The target was a bacterial DUF4375 domain-containing protein.

Target sequence: MSQDDHATNNKKTTTENDQSAELRKSPMMAHLLDALQKKEDIGHYGRLTFVMIARHFLPDEQIVELLSGQPDHNATDSQALLTQVKQRNYNPPKRERILEWQSQQDFAICPDPENPDACNVYQELTFPSEIFDQINDYHEAQVKSQEQ

Starting minibinder: NNYLMKNFRLAYPLLDPEFSLVFFAKKSDDVIYVYEEDGEVKVSFAPSVKALGEGEYEELEISEEMKEEIREAAKDRENAGEKVKEVLAKYLD

The predicted pose of the binder on its target:
């Protein structure tokens, strides 16, 4: 008889669909995922924003696949973007940075910019803590710069 | 002085808050990684994007003059990649 009456936090997500479901708790990330799945051009900063957040939830292969459908953006470009974000250890961007970035392109990253609570992924998502520990050791200076 | 200009392409520039530029060789897996960390400009070579992602890269010794030229080149958001590549070509042959 199989028994899993005692679920623990040691159980990671069981499928990629479960991880996408967590991302979709953020209306902005749902908006970006929908656009990527439709192969709409989310722009340079849309792709950067997506990777800075999604790398904590999705496997690298899935991120590269989603991004490779973007105009003039092949799998090698997608891997370079993901690698750079990991190397720089960029924390998920704050709302203010996202609004600044989207003003420099056509695609609106934050779909409800008038709502002051919108596009705050730190309040909308639960990030895996062990991933943050590993990344923060490498790029601590970048975190300080962003939090000013 | 055309080797870098002819044989490397810009992958995906990141310019905020500090720049991060990856240049792919056209005929090998080689990567030149140019970035700014705490106001310090760095140039590194990696044998692949995988090696770069694993932190396996060699940081090159570059002059303060070269660093300043890179820093200035990177300010032009539209042309940072080409301008930085021109600086790399000037100093690295």
């Amino acid at each position: 008889m199989s028994q899993d009456d005692h679920a623990t936090n040691n159980k990671k997500t069981t499928t990629e669909n479960d991880q996408s479901a967590e991302l979709r708790k953020s209306p902005m990330m749902a908006h970006l995922l929908d656009a990527l799945q439709k192969k709409e051009d989310i722009g340079h900063y849309g792709r950067l924003t997506f990777v800075m957040i999604a790398r904590h939830f999705l496997p690298d292969e899935q991120i590269v696949e989603l991004l490779s459908g973007q105009p003039d953006h092949n799998a090698t470009d997608s891997q370079a973007l993901l690698t750079q974000v990991k190397q720089r250890n960029y924390n998920p961007p704050k709302r203010e940075r996202i609004l600044e970035w989207q003003s420099q392109q056509d695609f609106a990253i934050c779909p409800d910019p008038e709502n002051p609570d919108a596009c705050n992924v730190y309040q909308e998502l639960t990030f895996p803590s062990e991933i943050f520990d590993q990344i923060n050791d490498y790029h601590e200076a970048q975190v300080k710069s962003q939090e000013q | 002085n055309n080797y870098l200009m002819k044989n490397f392409r810009l992958a995906y520039p990141l310019l905020d808050p500090e720049f991060s530029l990856v240049f792919f060789a056209k005929k090998s897996d080689d990567v030149i990684y140019v970035y700014e960390e705490d106001g310090e400009v760095k140039v590194s070579f990696a044998p692949s994007v995988k090696a770069l992602g694993e932190g396996e890269y060699e940081e090159l010794e570059i002059s303060e003059e070269m660093k300043e030229e890179i820093r200035e080149a990177a300010k032009d958001r539209e042309n940072a990649g080409e301008k930085v590549k021109e600086v790399l070509a000037k100093y690295l042959d």

Every structure and every shift in binding came from prediction, not measurement.

## Design 1: positions 18 and 21

We began with p.Glu18Asp + p.Leu21Asp, predicted to make the binder far less potent than the starting sequence, our initial reference. Binder Glu18 had formed a salt bridge with target Arg88, while Leu21, on the second strand, had only grazed target Gln84. No reliable complex emerged, and neither substitution could be blamed alone.

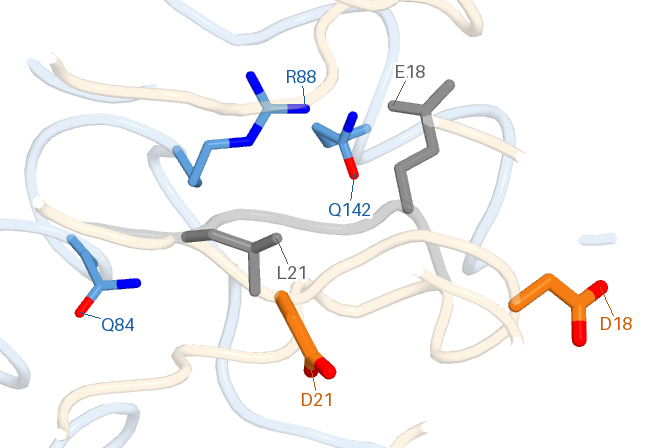
p.Glu18Asp + p.Leu21Asp overlaid on the reference pose, with old side chains gray, new ones orange, and target Gln84, Arg88 and Gln142 blue. Here and below, any dashes link polar atoms that lie close in one sampled model; the description keeps to bonds found in a majority of the models.

## Design 2: position 12

Against the reference, p.Tyr12Gly had a far looser predicted hold. This loop tyrosine had hydrogen-bonded to target His44 and Arg47 and nestled against His73 and Leu81. Glycine has no side chain for that work, probably explaining why the binder could not be placed with confidence.

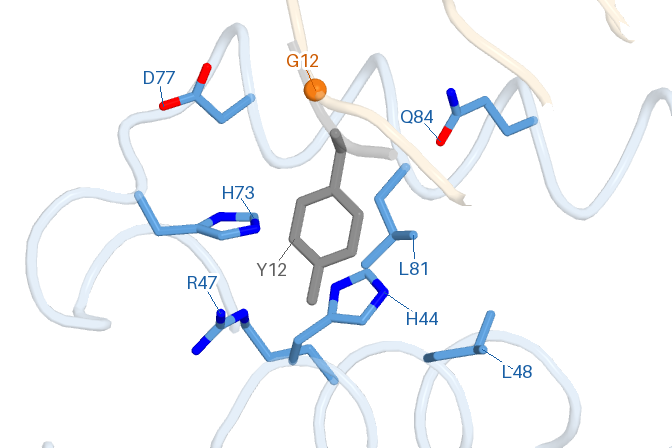
p.Tyr12Gly among target His44, Arg47, His73 and Leu81.

## Design 3: positions 12 and 14

With p.Tyr12Gly + p.Leu14Asp, the binder was expected to fall far short of the reference. Besides losing the tyrosine, it carried a charge where its leucine had rested against target Leu48, Gln84 and Tyr90. Its placement was uncertain, but glycine alone had done that, so we learned little about aspartate.

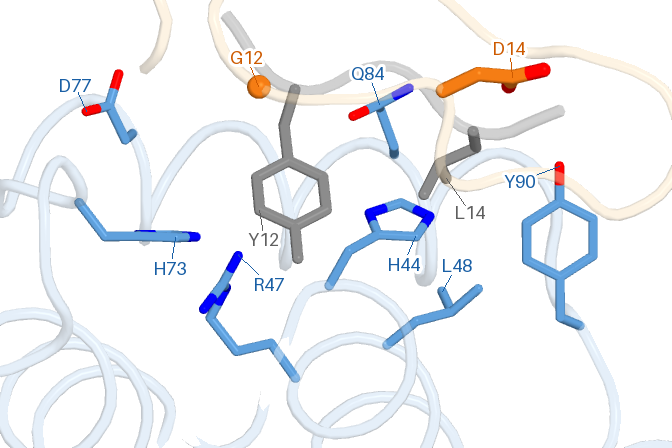
p.Tyr12Gly + p.Leu14Asp near target His44, Arg47, Leu48 and Tyr90.

## Design 4: positions 12 and 33

Next, p.Tyr12Glu + p.Tyr33Gln was predicted to render the binder far more potent, and became the reference. Binder Glu12 kept a hydrogen bond to target His44 and met the positive Arg47 with a salt bridge. On the third strand, binder Gln33 hydrogen-bonded to target Gln87, which tyrosine had scarcely reached. Together these polar contacts apparently outweighed lost packing, including against target Leu48 and Thr83.

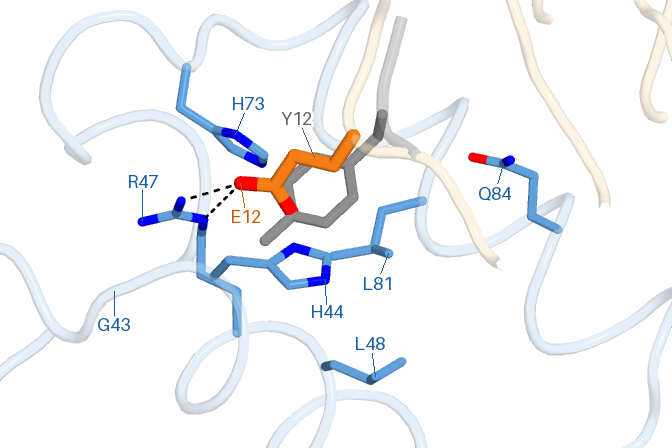
p.Tyr12Glu beside target His44, Arg47 and His73.

## Design 5: positions 9 and 49

The modelled grip of p.Arg9Thr + p.Val49Tyr was much looser than the new reference's. Threonine could not reproduce binder Arg9's salt bridge to target Asp77, and tyrosine may have been too bulky where the binder's helical Val49 had met target Gln79 and Ala80. Without a trustworthy complex, both explanations stayed tentative.

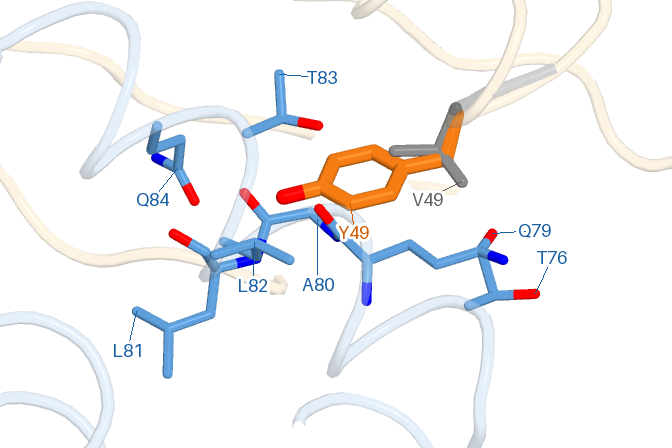
p.Val49Tyr overlaid on the reference pose near target Gln79, Ala80 and Thr83.

## Design 6: positions 19 and 49

Carrying p.Phe19Gly + p.Val49Gln, the binder badly underperformed the reference in prediction. Its Phe19 had only brushed target Arg88, but glycine may have slackened that loop, while glutamine put a polar group at valine's packing site. No convincing bound arrangement was found.

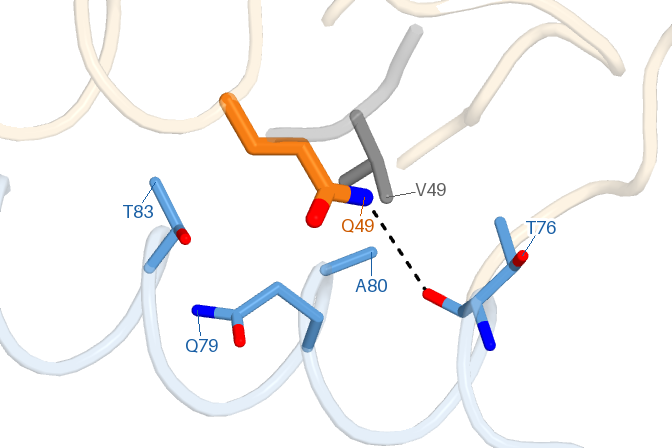
p.Val49Gln with target Thr76, Gln79, Ala80 and Thr83.

## Design 7: position 33

The substitution p.Gln33Met left predicted potency about equal, so the reference stood. Methionine gave up the hydrogen bond to target Gln87, while binder Glu18 gained a backbone hydrogen bond with target Tyr90. The Gln87 bond thus looked dispensable, hinting that binder Glu12 had mattered more in design 4.

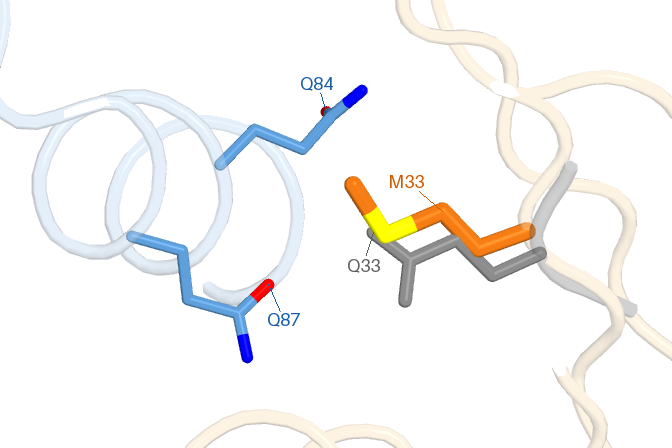
p.Gln33Met beside target Gln84 and Gln87.

## Design 8: position 12

Judged against the reference, p.Glu12Ser had a far weaker computed hold. Serine, short and neutral, could not replace the salt bridge to target Arg47 and probably lacked the reach for His44. As with glycine, the binder had no dependable placement.

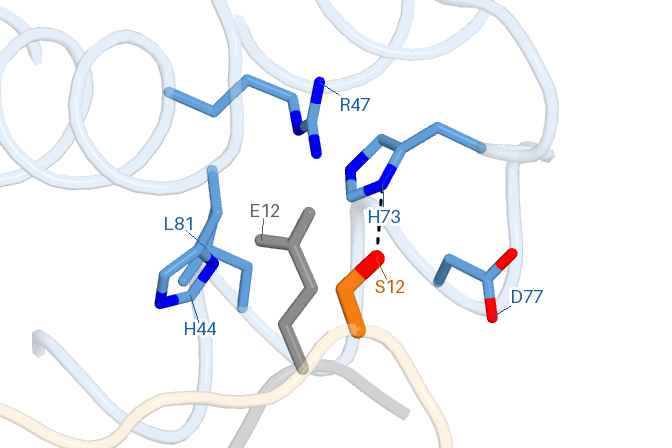
p.Glu12Ser among target His44, Arg47 and His73.

## Design 9: positions 19 and 49

With p.Phe19Asp + p.Val49Gln, the binder was predicted to trail the reference by a wide margin. Hydrophobic side chains near target Arg88 and Ala80 turned polar, and no credible complex resulted. Since design 6 shared the glutamine and also lost the phenylalanine, we still could not separate their effects.

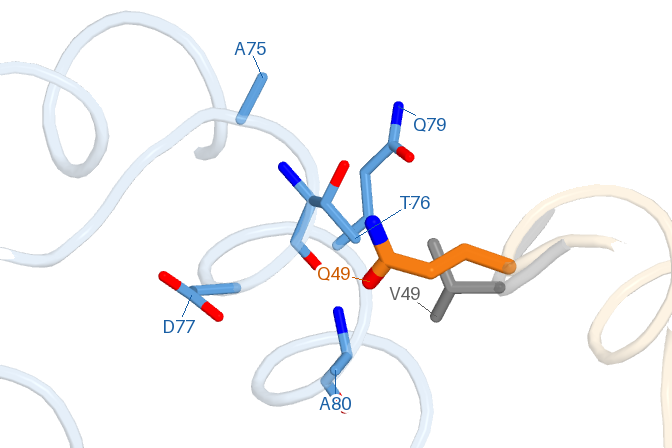
p.Val49Gln overlaid on the reference pose near target Thr76, Gln79 and Ala80.

## Design 10: position 14

In the prediction, p.Leu14Asn made the binder much less potent than the reference. The loop leucine had leaned on target Leu81 and Gln84, whereas asparagine merely skimmed His44. Binder Leu15 picked up packing against target Leu48 and Gln84, apparently too little to replace that hydrophobic contact.

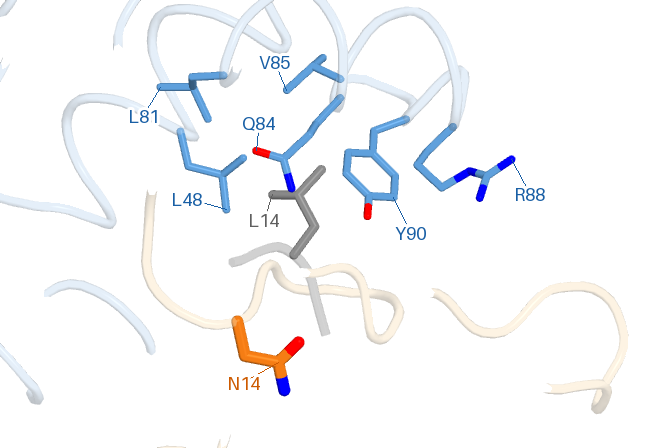
p.Leu14Asn amid target Leu48, Leu81, Gln84 and Tyr90.

## Design 11: position 24

The p.Phe24Ala design had a firmer predicted hold than the reference, and replaced it. The ring, on the second strand, had lain against target Thr76 and Ala80; alanine hardly reached Thr76. Why would less contact help? Perhaps it let the binder settle differently: its Arg9 gained a hydrogen bond to target Asn74, and its Glu12 and Phe19 gained backbone hydrogen bonds with target Gln84 and Arg88, respectively.

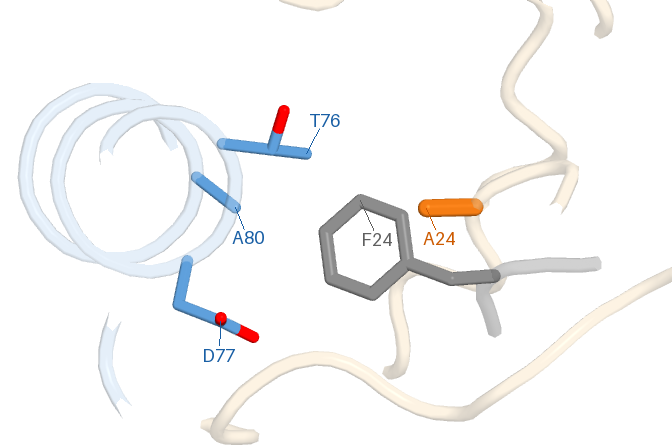
p.Phe24Ala opposite target Thr76, Asp77 and Ala80.

## Design 12: position 22

With p.Val22Ile, the binder was predicted to outperform the reference, and was carried forward. Both strand residues packed against target Ala80 and Gln84, but isoleucine's extra carbon may have improved the fit. Binder Glu12 also gained contact with target Leu81 and a backbone hydrogen bond with Asp77, although binder Leu52 lost its packing against target Thr83.

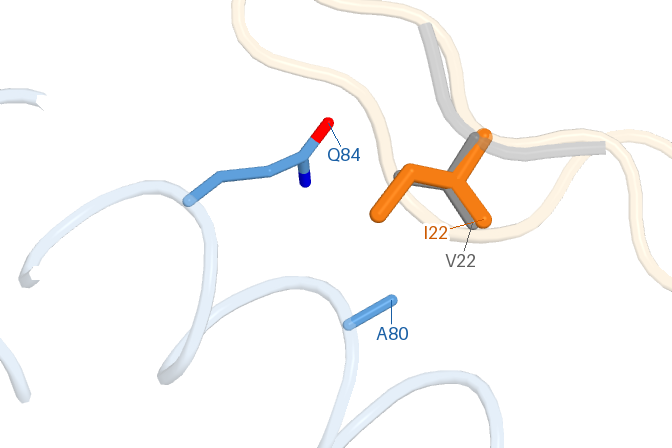
p.Val22Ile beside target Ala80 and Gln84.

## Design 13: position 12

Then p.Glu12Asp was predicted to leave the binder less potent than the reference. Aspartate kept the salt bridge to target Arg47 and hydrogen bonds to His44 and His73, but lost packing against His44 and Arg47 and the backbone bond with Asp77. Length, it seemed, counted alongside charge.

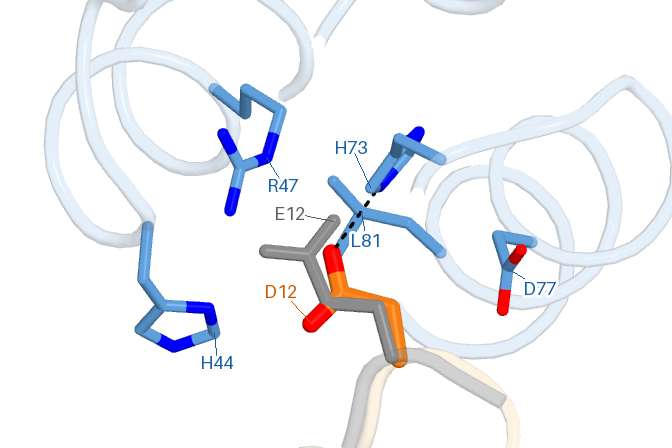
p.Glu12Asp among target His44, Arg47, His73 and Asp77.

## Design 14: positions 18, 35 and 36

The computed hold of p.Glu18Pro + p.Tyr35Arg + p.Glu36Lys was firmer, making it the reference. At binder position 18, proline traded the salt bridge with target Arg88 for packing and a backbone hydrogen bond, and may have stiffened the loop. On the binder's third strand, position 35 still only grazed that arginine and position 36 kept its backbone bond to it. The credit belonged to the set.

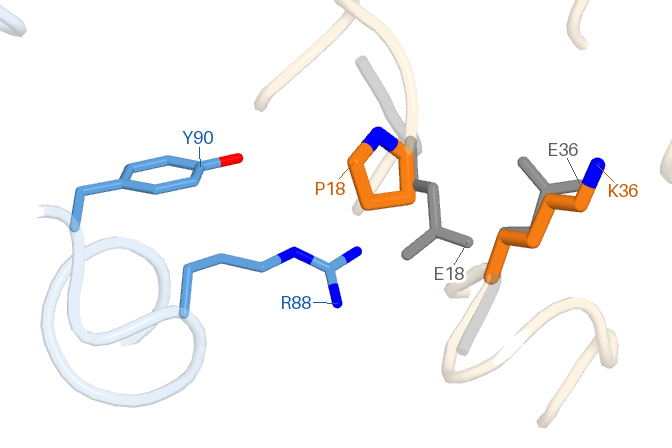
p.Glu18Pro + p.Glu36Lys near target Arg88 and Tyr90.

## Design 15: positions 11, 19 and 20

With p.Ala11Val + p.Phe19Leu + p.Ser20Glu, predicted binding fell far below the reference's. Binder position 11 stayed marginal, Leu19 lost the backbone bond with target Arg88, and binder Glu20 exchanged serine's hydrogen bond to target Gln84 for a salt bridge with Arg88. Binder Glu12 also shed contacts, suggesting that the wider fit had suffered.

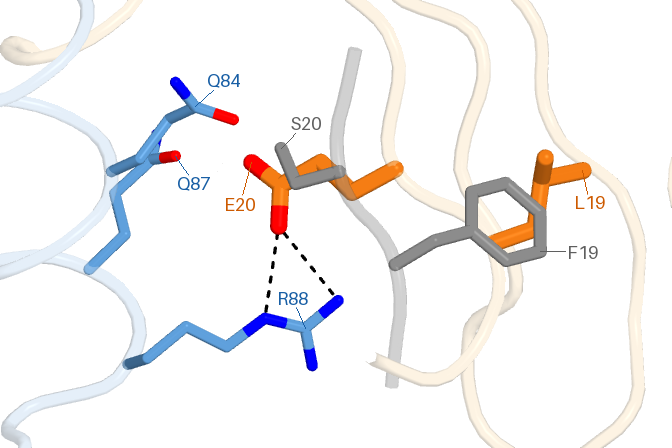
p.Phe19Leu + p.Ser20Glu with target Gln84, Gln87 and Arg88.

## Design 16: position 20

Alone, p.Ser20His was expected to make the binder far less potent than the reference. Histidine hydrogen-bonded to target Gln87 instead of Gln84, while binder Glu12 and Val49 lost packing against target Leu81 and Thr83, respectively. Like glutamate, it may have been too large for this strand site.

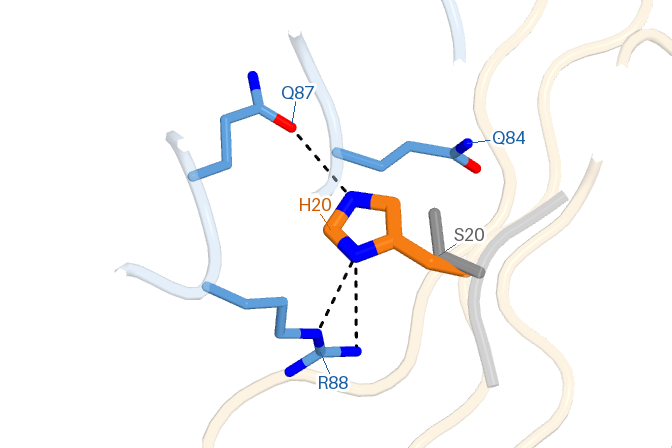
p.Ser20His beside target Gln84, Gln87 and Arg88.

## Design 17: positions 19 and 22

Compared with the reference, p.Phe19Ile + p.Ile22Val had a much looser predicted grip. Valine undid an earlier gain beside target Ala80 and Gln84, and branched isoleucine may have disturbed the loop's backbone bond with target Arg88. The complex was too uncertain to confirm this.

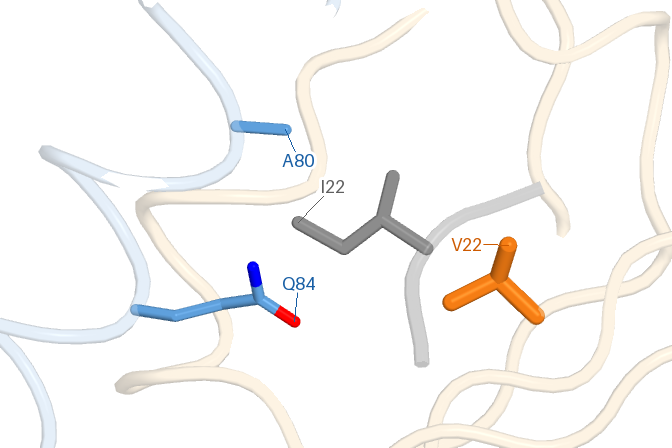
p.Ile22Val overlaid on the reference pose beside target Ala80 and Gln84.

## What the predictions favored

Design 14 finished best, with far better predicted binding than the start and a confidently modelled interface. It carried p.Tyr12Glu + p.Glu18Pro + p.Val22Ile + p.Phe24Ala + p.Tyr33Gln + p.Tyr35Arg + p.Glu36Lys.

Final sequence: NNYLMKNFRLAEPLLDPPFSLIFAAKKSDDVIQVRKEDGEVKVSFAPSVKALGEGEYEELEISEEMKEEIREAAKDRENAGEKVKEVLAKYLD

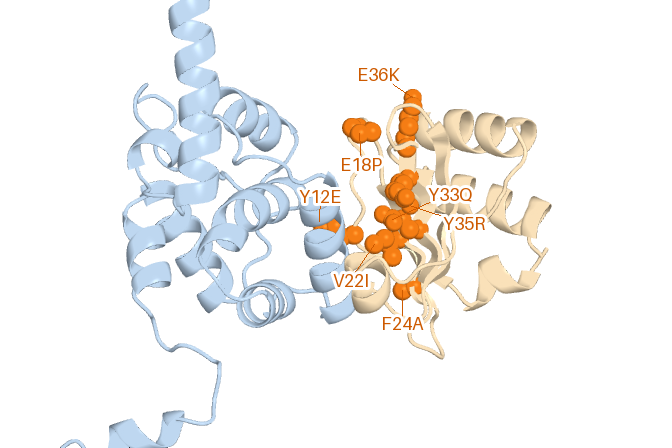
The final complex, with the target pale blue, the binder pale orange and side chains differing from the start as orange spheres.

So what did this target want? In the binder's loop, the predictions favored a long acidic side chain at 12, reaching target His44 and Arg47, and hydrophobic leucine at 14. Along the second strand, they favored small, polar serine at 20 for target Gln84, isoleucine at 22 against target Ala80, and little bulk at 24. Position 33 accepted glutamine or methionine.

Support for the rest came only from combined substitutions: binder Arg9 paired with target Asp77, compact binder Val49 against target Gln79 and Thr83, and binder Pro18, Phe19 and Lys36 engaging target Arg88 through backbone hydrogen bonds. The predictions argued against shortening binder residue 12, making 14 polar or enlarging 20, and, less certainly, against replacing its Arg9, Phe19 or Val49.